The surface this nanobody covers is mostly helical. It belongs to a chemoreceptor zinc-binding domain-containing protein from Magnetovibrio, and it offers tryptophan and histidine rings, lysines and glutamates, and a loop bearing a leucine and a cysteine.

Target: MIIWTGGPTRVIKGPFTMDFQIAVHWHMAWLKKMLADIQNPSKLKPEEIARDDLCEIGKWIHGEAVQYRELPEYQDLKNIHMELHKATSQAVVLAQAGKLSEAKKYLSLHGDFIETSKRLLDSCNRLIKKINQNTSV

Starting nanobody: QVQLAETGGGLVQPGGARTLSCAASESLSSFDQLGWYRQAPGKPRELVAEISSSDTPRYGDSLKGRFTISRDNAANTVNLQMNNLAPEDTALYYCNAIKFDGGPNTAYWGQGTQVTVSS

Predicted complex (target, then binder):
Amino acid sequence: MIIWTGGPTRVIKGPFTMDFQIAVHWHMAWLKKMLADIQNPSKLKPEEIARDDLCEIGKWIHGEAVQYRELPEYQDLKNIHMELHKATSQAVVLAQAGKLSEAKKYLSLHGDFIETSKRLLDSCNRLIKKINQNTSV
Amino acid sequence: QVQLAETGGGLVQPGGARTLSCAASESLSSFDQLGWYRQAPGKPRELVAEISSSDTPRYGDSLKGRFTISRDNAANTVNLQMNNLAPEDTALYYCNAIKFDGGPNTAYWGQGTQVTVSS
Repeated sequence: MIIWTGGPTRVIKGPFTMDFQIAVHWHMAWLKKMLADIQNPSKLKPEEIARDDLCEIGKWIHGEAVQYRELPEYQDLKNIHMELHKATSQAVVLAQAGKLSEAKKYLSLHGDFIETSKRLLDSCNRLIKKINQNTSV
Repeated sequence: QVQLAETGGGLVQPGGARTLSCAASESLSSFDQLGWYRQAPGKPRELVAEISSSDTPRYGDSLKGRFTISRDNAANTVNLQMNNLAPEDTALYYCNAIKFDGGPNTAYWGQGTQVTVSS
């Protein structure tokens, strides 16, 4: 269903250009990597991590999906995704300042992989259902 | 600039086999995940197979064990062996690579190679 923003042009039916199951899977893998890397955080880039527009879901939210900005479901997805990036960035900042225990506690408030992935996927699915209800297809 | 190039597509008879290959412009070891995705007309893009930096494979649910992903570090390619192909496997197949390079995930995609299974 939907053209990927980070790859070649593709044809997907409907107003939606992203496969959210794939993108959520990549976010899951990314969070696992961050949890491991926080123990040796010198190469991590918290200012890039904080940005909610560089990953695949973020590119869609800030690009094609802006047309849906009046939907509460869009605002929910945008906020959940932005909070994830901000929390991860703050944990990296703490770890780089030598406060690894604080960084880990901060991530544990936001770092249940199964719950985080479910929350993100559920918000994506709610938005897509709403978009499909508002189109003739 | 990361580039991925797929080869091996084409027309295949039902029951046939085919190997897709994806060459990368930099070492495969620089990526955190490598994979193959496919998109049939009118359907969303779906996972076919992925392989982690530790060579652990994961497959899409619908493939019934017919496909095998592998990496060839000497050739710098990630390969997809497809067996017992059927018309429902007709799709544009994309190579994908993911980097986590200290920041948010970055996805790289090839241009895709068409596999068509004749009925």

All effects on binding below are estimated from computed structures, and none has been tested experimentally. Numbering runs sequentially along each chain, and residues belong to the binder unless identified as the target's. Each variant is made from the best design so far, called the parent sequence, and its edits carry forward only if it improves on that parent.

## Variant 1: R58V and G103L

Arg58 in CDR2 rests against target His25 and hydrogen-bonds to it, while the backbone of Gly103 in CDR3 hydrogen-bonds to target Trp30. Is R58V with G103L an improvement or a regression?

Prediction: A regression. The binder shifts, with Leu103 keeping the backbone bond and reaching target Leu54, while Val58 makes no lasting contact. Losing the hold on target His25 may outweigh the gain, though either edit could be responsible.

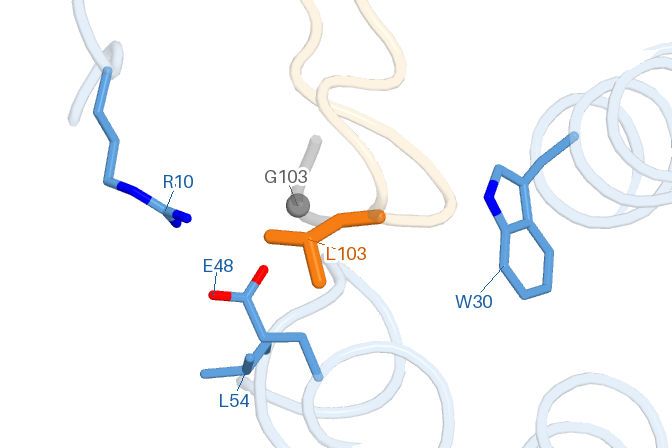
G103L near target Trp30, Glu48 and Leu54, with the old binder overlaid on the new pose, the old side chain gray, the new one orange and target residues blue. In every panel, a dashed line is a polar contact in that particular model; the text counts only contacts that most of the models share.

## Variant 2: I98P and F100W

In CDR3, Ile98 touches target Trp26, and Phe100 lies against target Ala29, Trp30 and Lys33. What verdict would you give I98P with F100W?

Prediction: Neutral; binding is about flat. Trp100 covers the same patch, while Pro98 lets go. In the adjusted pose, Asn105 gains a backbone hydrogen bond with target Cys55 and Thr106 meets target Leu54, so gains and losses may cancel.

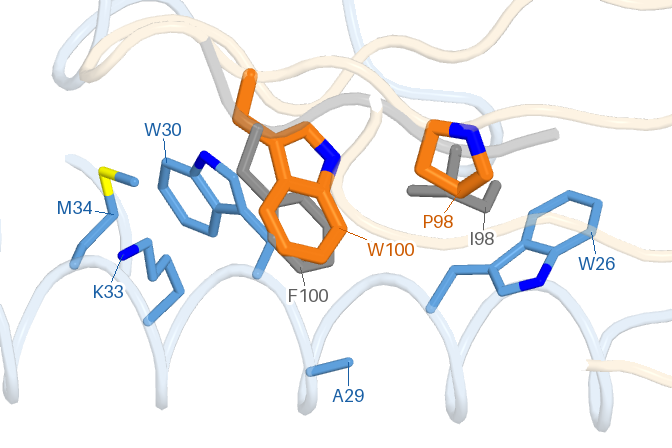
I98P and F100W beside target Trp26, Ala29, Trp30 and Lys33.

## Variant 3: G102K and G103P

Gly102 and Gly103 use their backbones to hydrogen-bond with target Lys45 and Trp30, respectively. Is G102K with G103P harmful or helpful to the complex?

Prediction: Harmful. The binder moves and both bonds disappear. Pro103 meets target Trp30, Glu48 and Ile49, but Lys102 finds no stable partner. The new packing is probably a poor substitute for those backbone bonds.

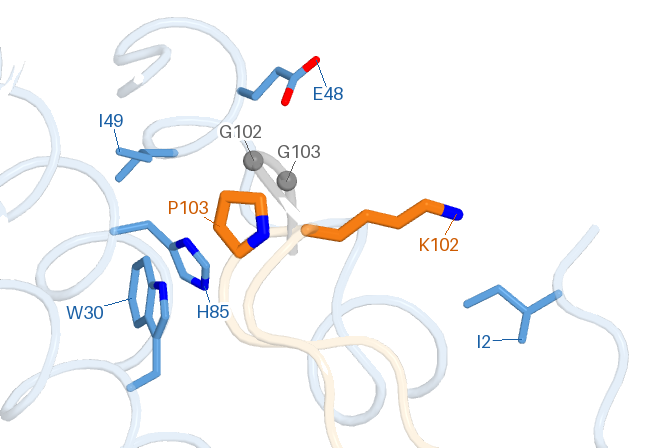
G102K and G103P near target Trp30, Glu48 and Ile49, with the old binder overlaid on the new pose.

## Variant 4: N96R and A107Y

Asn96 and Ala107, at opposite ends of CDR3, both touch target Trp26, and Ala107 also meets target Glu56. How would you describe the impact of N96R with A107Y?

Prediction: Strongly negative, most likely. The complex cannot be modeled reliably, so its contacts are unknown. Two much larger side chains may crowd the target's tryptophan.

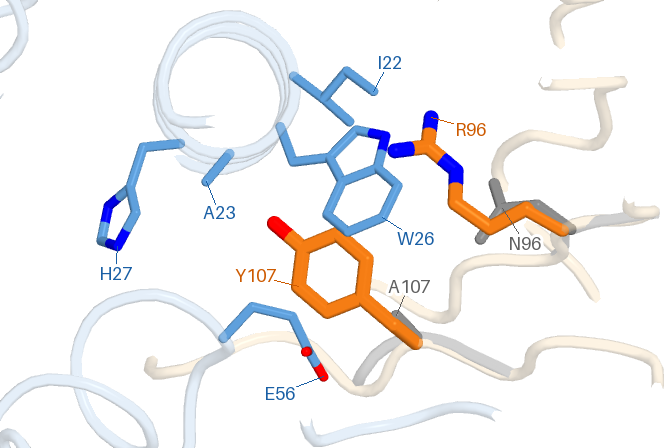
N96R and A107Y overlaid on the earlier pose, near target Ile22, Trp26 and Glu56.

## Variant 5: I98Y and G102D

Ile98 sits against target Trp26, and Gly102 bonds backbone to backbone with target Lys45. For binding, is I98Y with G102D an improvement or a regression over the parent sequence?

Prediction: A large regression. No dependable binding arrangement emerges. Tyrosine could be too bulky, or aspartate could restrict a turn that needs glycine's flexibility, but the pair cannot tell us which.

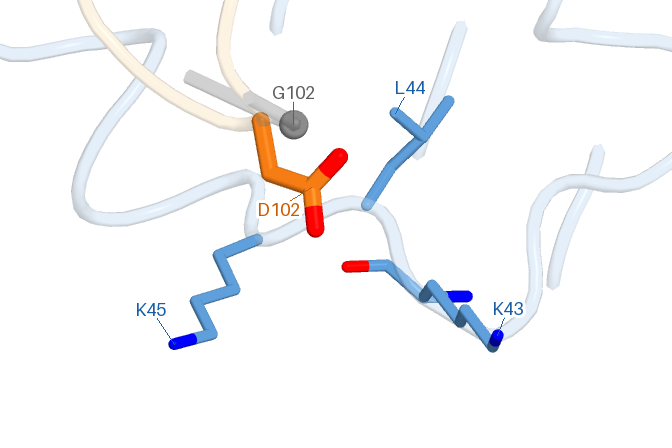
G102D near target Lys43, Leu44 and Lys45.

## Variant 6: P104R

Pro104 in CDR3 nestles against target Glu48, Leu54 and Cys55. What is your verdict on P104R?

Prediction: Favorable; binding goes up, and P104R enters the parent sequence. Arg104 touches only target Leu54, and Asn96 leaves target Trp26. As the binder settles differently, however, the Gly102 backbone hydrogen-bonds to target Trp30, and Gly103 to the backbone of target Glu48. Arginine seems to favor a loop shape that makes these bonds, even though Asp101 now sits near the like charge of target Glu48.

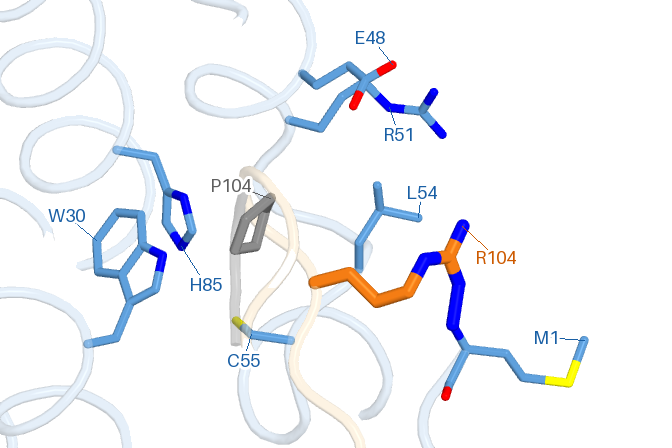
P104R among target Trp30, Glu48, Arg51, Leu54 and Cys55.

## Variant 7: R104Y

Arg104 now lies along target Leu54. Does R104Y help or harm the complex?

Prediction: It harms it badly. Tyr104 touches target Leu54 and Cys55, and Asn96 returns to target Trp26. But in the altered pose Gly103 loses its backbone bonds to target Glu48 and Cys55, and Asn105 leaves that cysteine. The ring apparently gains packing at the expense of the loop's alignment.

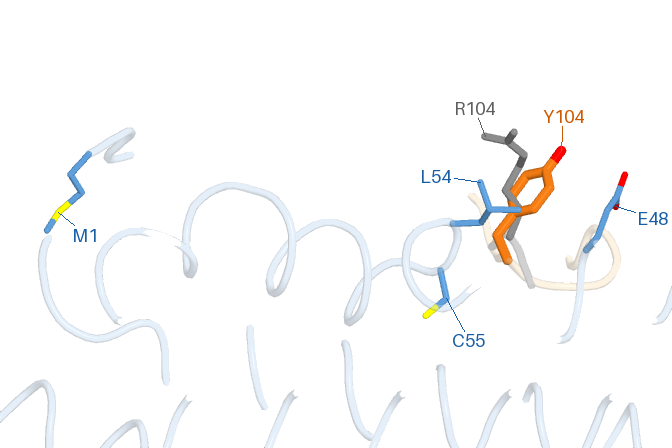
R104Y beside target Glu48, Leu54 and Cys55.

## Variant 8: D101F and A107V

Asp101 is close to target Glu48, another negative charge, and Ala107 touches target Trp26. What impact would you expect from D101F with A107V?

Prediction: Negative, most likely. Phe101 removes the repulsion but finds no consistent contact, while Val107 touches target Trp26 and Glu56. These contacts do not explain the decline.

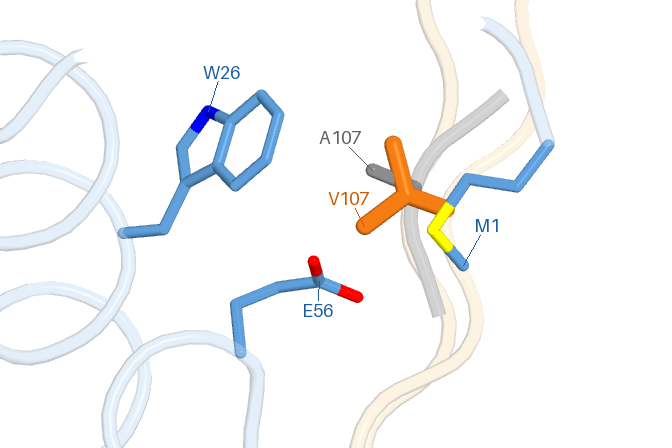
A107V near target Trp26 and Glu56.

## Variant 9: R104P and N105K

Arg104 contacts target Leu54, while Asn105 touches target Cys55 and hydrogen-bonds to the backbone of target Glu56. Is R104P with N105K a step forward or back?

Prediction: A long step back. Pro104 recovers its original contacts, and Lys105 and Asn96 meet target Trp26. Gly102 and Gly103 lose their backbone bonds as the binder moves. This fits the idea that Arg104 supports the loop's shape, although Lys105 may share the blame.

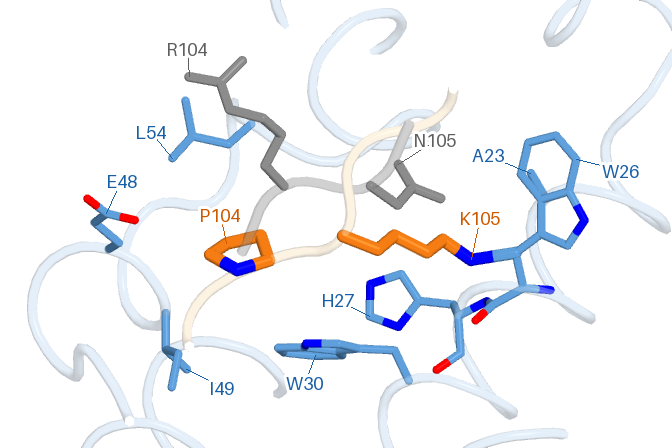
R104P and N105K near target Trp26, Trp30, Glu48 and Leu54.

## Variant 10: G102E

The Gly102 backbone hydrogen-bonds to target Trp30. What verdict would you give G102E?

Prediction: Unfavorable; binding falls sharply. Glu102 lies against target Lys45 and Glu48 instead, and the displaced Gly103 loses its bond to target Glu48. Glycine can adopt backbone angles that are costly for other residues, and this turn probably needs that freedom.

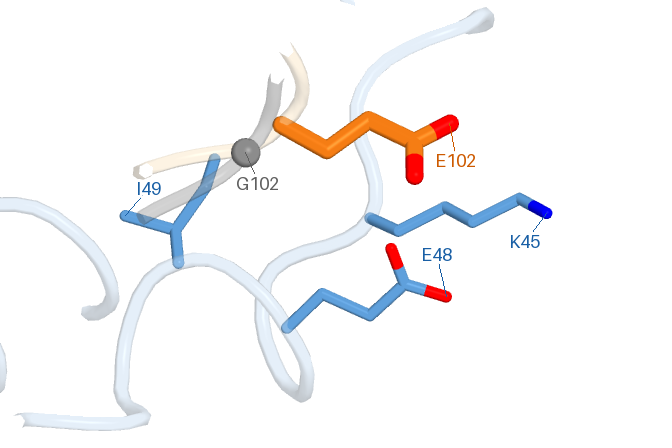
G102E beside target Lys45, Glu48 and Ile49.

## Variant 11: F100V and G102V

Phe100 covers target Ala29, Trp30 and Lys33, and Gly102 bonds to the same tryptophan. Is F100V with G102V harmful or helpful?

Prediction: Very harmful. The binder's placement becomes uncertain. Valine plausibly offers too little surface at position 100 and too little flexibility at 102, though their separate costs are unknown.

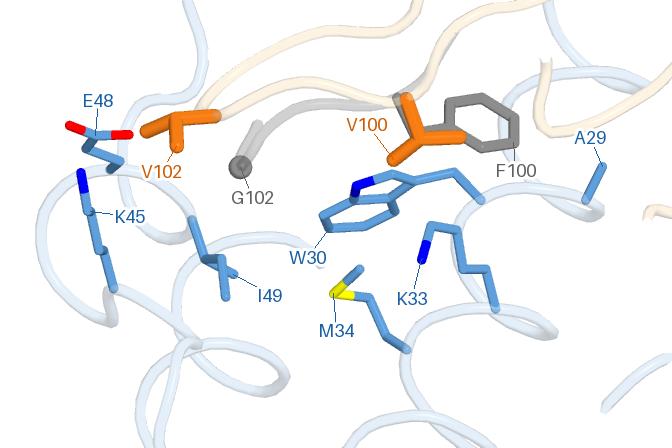
F100V and G102V overlaid on the earlier pose, near target Ala29, Trp30, Lys33 and Glu48.

## Variant 12: D32E

Asp32 in CDR1 forms a salt bridge with target Lys33. How would you describe the impact of D32E, which keeps the charge and adds one carbon?

Prediction: Strongly negative, most likely. Glu32 only grazes target Trp26 and Lys33. In the new orientation, Arg104 gains a salt bridge with target Glu48 and Asn105 meets target Trp30, but the CDR3 glycines lose their bonds to those two target residues. The original salt bridge appears to depend on length as well as charge.

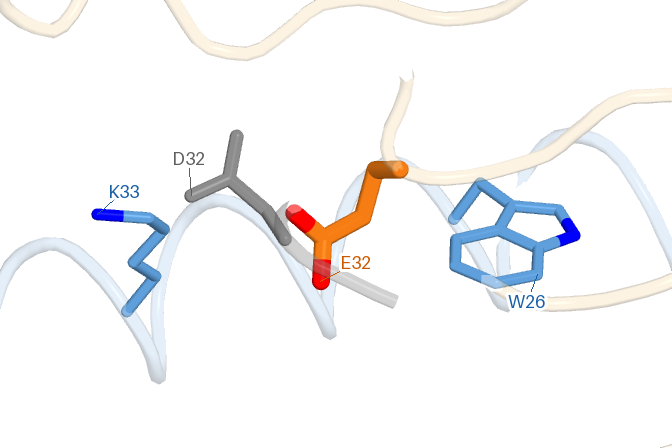
D32E near target Trp26 and Lys33.

## Variant 13: Q33L and N105T

Gln33 in CDR1 touches target Ala29, while Asn105 contacts target Cys55 and bonds to the backbone of target Glu56. Is Q33L with N105T an improvement or a regression?

Prediction: An improvement, and both edits join the parent sequence. The binder repositions, with Leu33 still on target Ala29, a sensible nonpolar match. Thr105 stays against target Cys55 and trades the old hydrogen bond for a backbone pairing with target Leu54. Either edit, or both, could supply the gain.

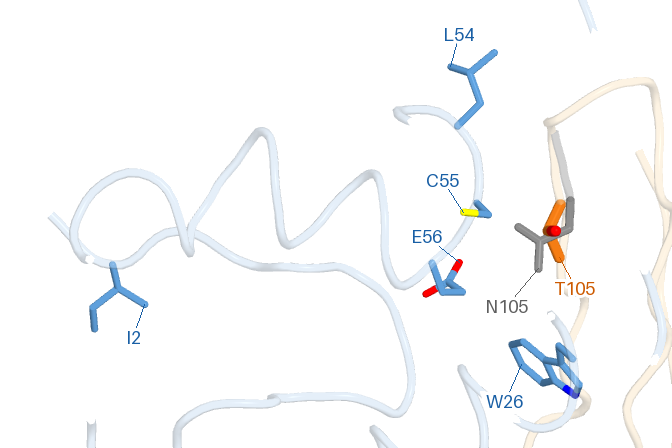
N105T beside target Trp26, Leu54, Cys55 and Glu56.

## Variant 14: D32S and T105M

Asp32 holds its salt bridge with target Lys33, and Thr105 engages target Leu54 and Cys55. What verdict does D32S with T105M earn?

Prediction: Unfavorable; binding goes down. Ser32 still touches the lysine but has no charge to pair with it. In a changed pose, Met105 spreads over target Trp26, Cys55 and Glu56 without the backbone bond. The lost polar interactions probably outweigh the extra packing.

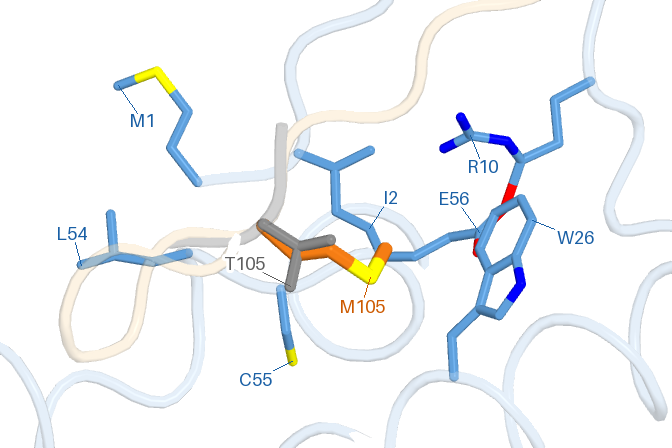
T105M among target Trp26, Leu54, Cys55 and Glu56.

## Variant 15: R58K and R104Y

Arg58 rests on target His25, near the like charge of target Lys32, and Arg104 touches target Leu54. Does R58K with R104Y help or harm the complex?

Prediction: It does substantial harm. Both replacements keep their packing partners, but the binder shifts and Thr105 loses its backbone bond to target Leu54. Tyr104 is the likelier culprit, given how it fares alone, while the effect of Lys58 is unresolved.

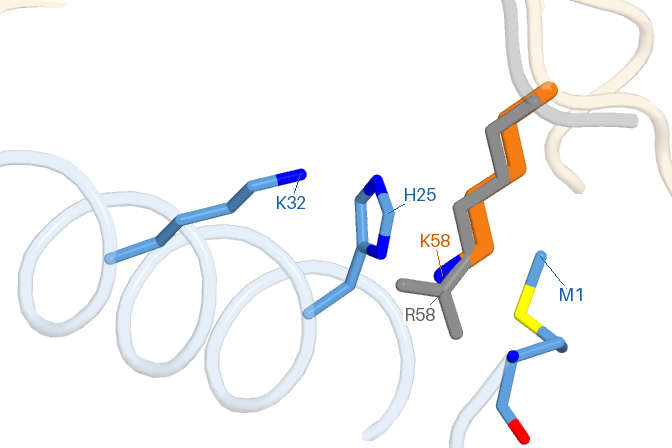
R58K near target His25 and Lys32.

## Variant 16: S29T and P57L

Neither Ser29 in CDR1 nor Pro57 in CDR2 touches the target consistently. What impact would S29T with P57L have?

Prediction: Negligible, most likely. Thr29 and Leu57 also stay off the interface, which presumably explains why so little changes.

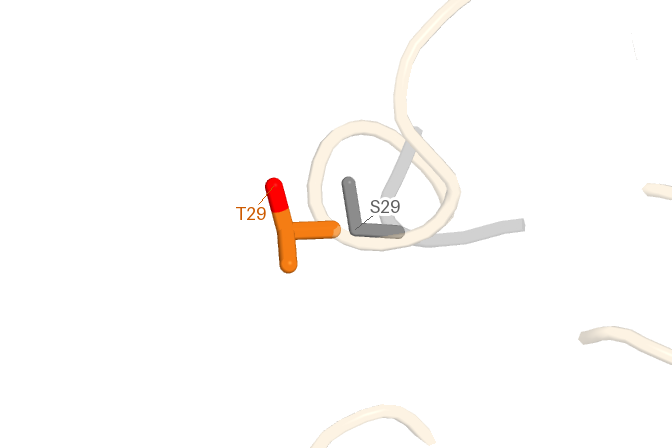
S29T, with no target residue close enough to draw.

## Variant 17: P57L and I98V

Pro57 has no regular partner, while Ile98 leans on target Trp26. Is P57L with I98V an improvement or a regression?

Prediction: Neither; it performs on par with the parent sequence. The pose adjusts, Leu57 remains unengaged, and Val98 still reaches the tryptophan. A slightly smaller branched side chain seems sufficient here.

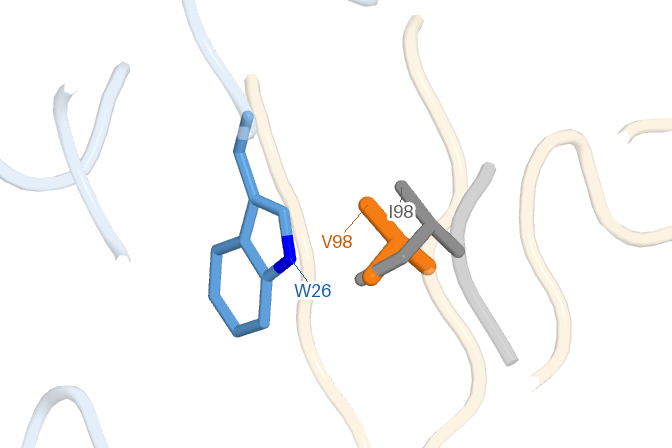
I98V beside target Trp26.

## Variant 18: S52T

Ser52 in CDR2 makes no sustained contact with the target. What verdict would you give S52T?

Prediction: Neutral; binding is about flat. Thr52 finds no partner either, so its extra methyl group probably has nothing to contribute.

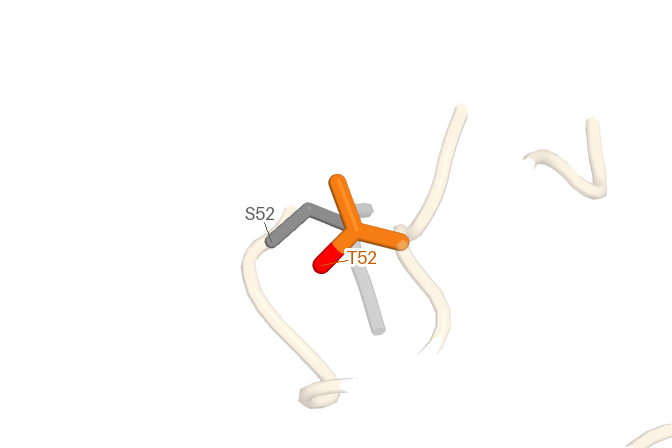
S52T, with no target residue near enough to show.

## What this target wants

The best design is variant 13, which carries Q33L, P104R and N105T. Its interface is modeled with confidence, and it is predicted to bind far better than the starting nanobody.

Final sequence: QVQLAETGGGLVQPGGARTLSCAASESLSSFDLLGWYRQAPGKPRELVAEISSSDTPRYGDSLKGRFTISRDNAANTVNLQMNNLAPEDTALYYCNAIKFDGGRTTAYWGQGTQVTVSS

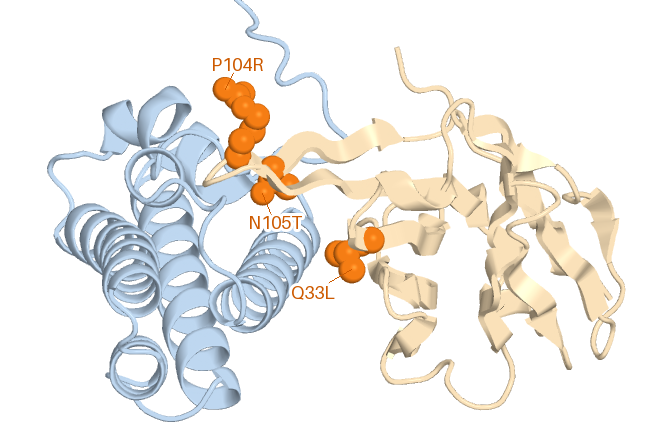
The whole final complex, with the target pale blue, the binder pale orange and the side chains changed by Q33L, P104R and N105T as orange spheres.

On the target's helices, the predictions favor nonpolar cover. Target Trp26 is met by Ile98, Ala107 and the framework's Tyr37 and Trp109, with valine apparently acceptable at 98. An aromatic ring at 100 spans target Ala29, Trp30 and Lys33, and Leu33 adds to the cover on that alanine. Polar contacts complete the patch: a short, acidic Asp32 pairs with target Lys33, while Glu50 and Arg58 engage target His25.

Within CDR3, the predictions favor a loop that presents its backbone to target Trp30, Glu48, Leu54 and Cys55. That means glycines at 102 and 103, arginine rather than proline or tyrosine at 104, and a compact threonine at 105, whose benefit is seen only together with Leu33.

They argue against replacing those glycines, lengthening Asp32 or, judging from paired edits, removing its charge or adding bulk around target Trp26. Edits away from the interface do little. Above all, extra side-chain contact repeatedly fails to preserve predicted binding when the loop's backbone hydrogen bonds are lost.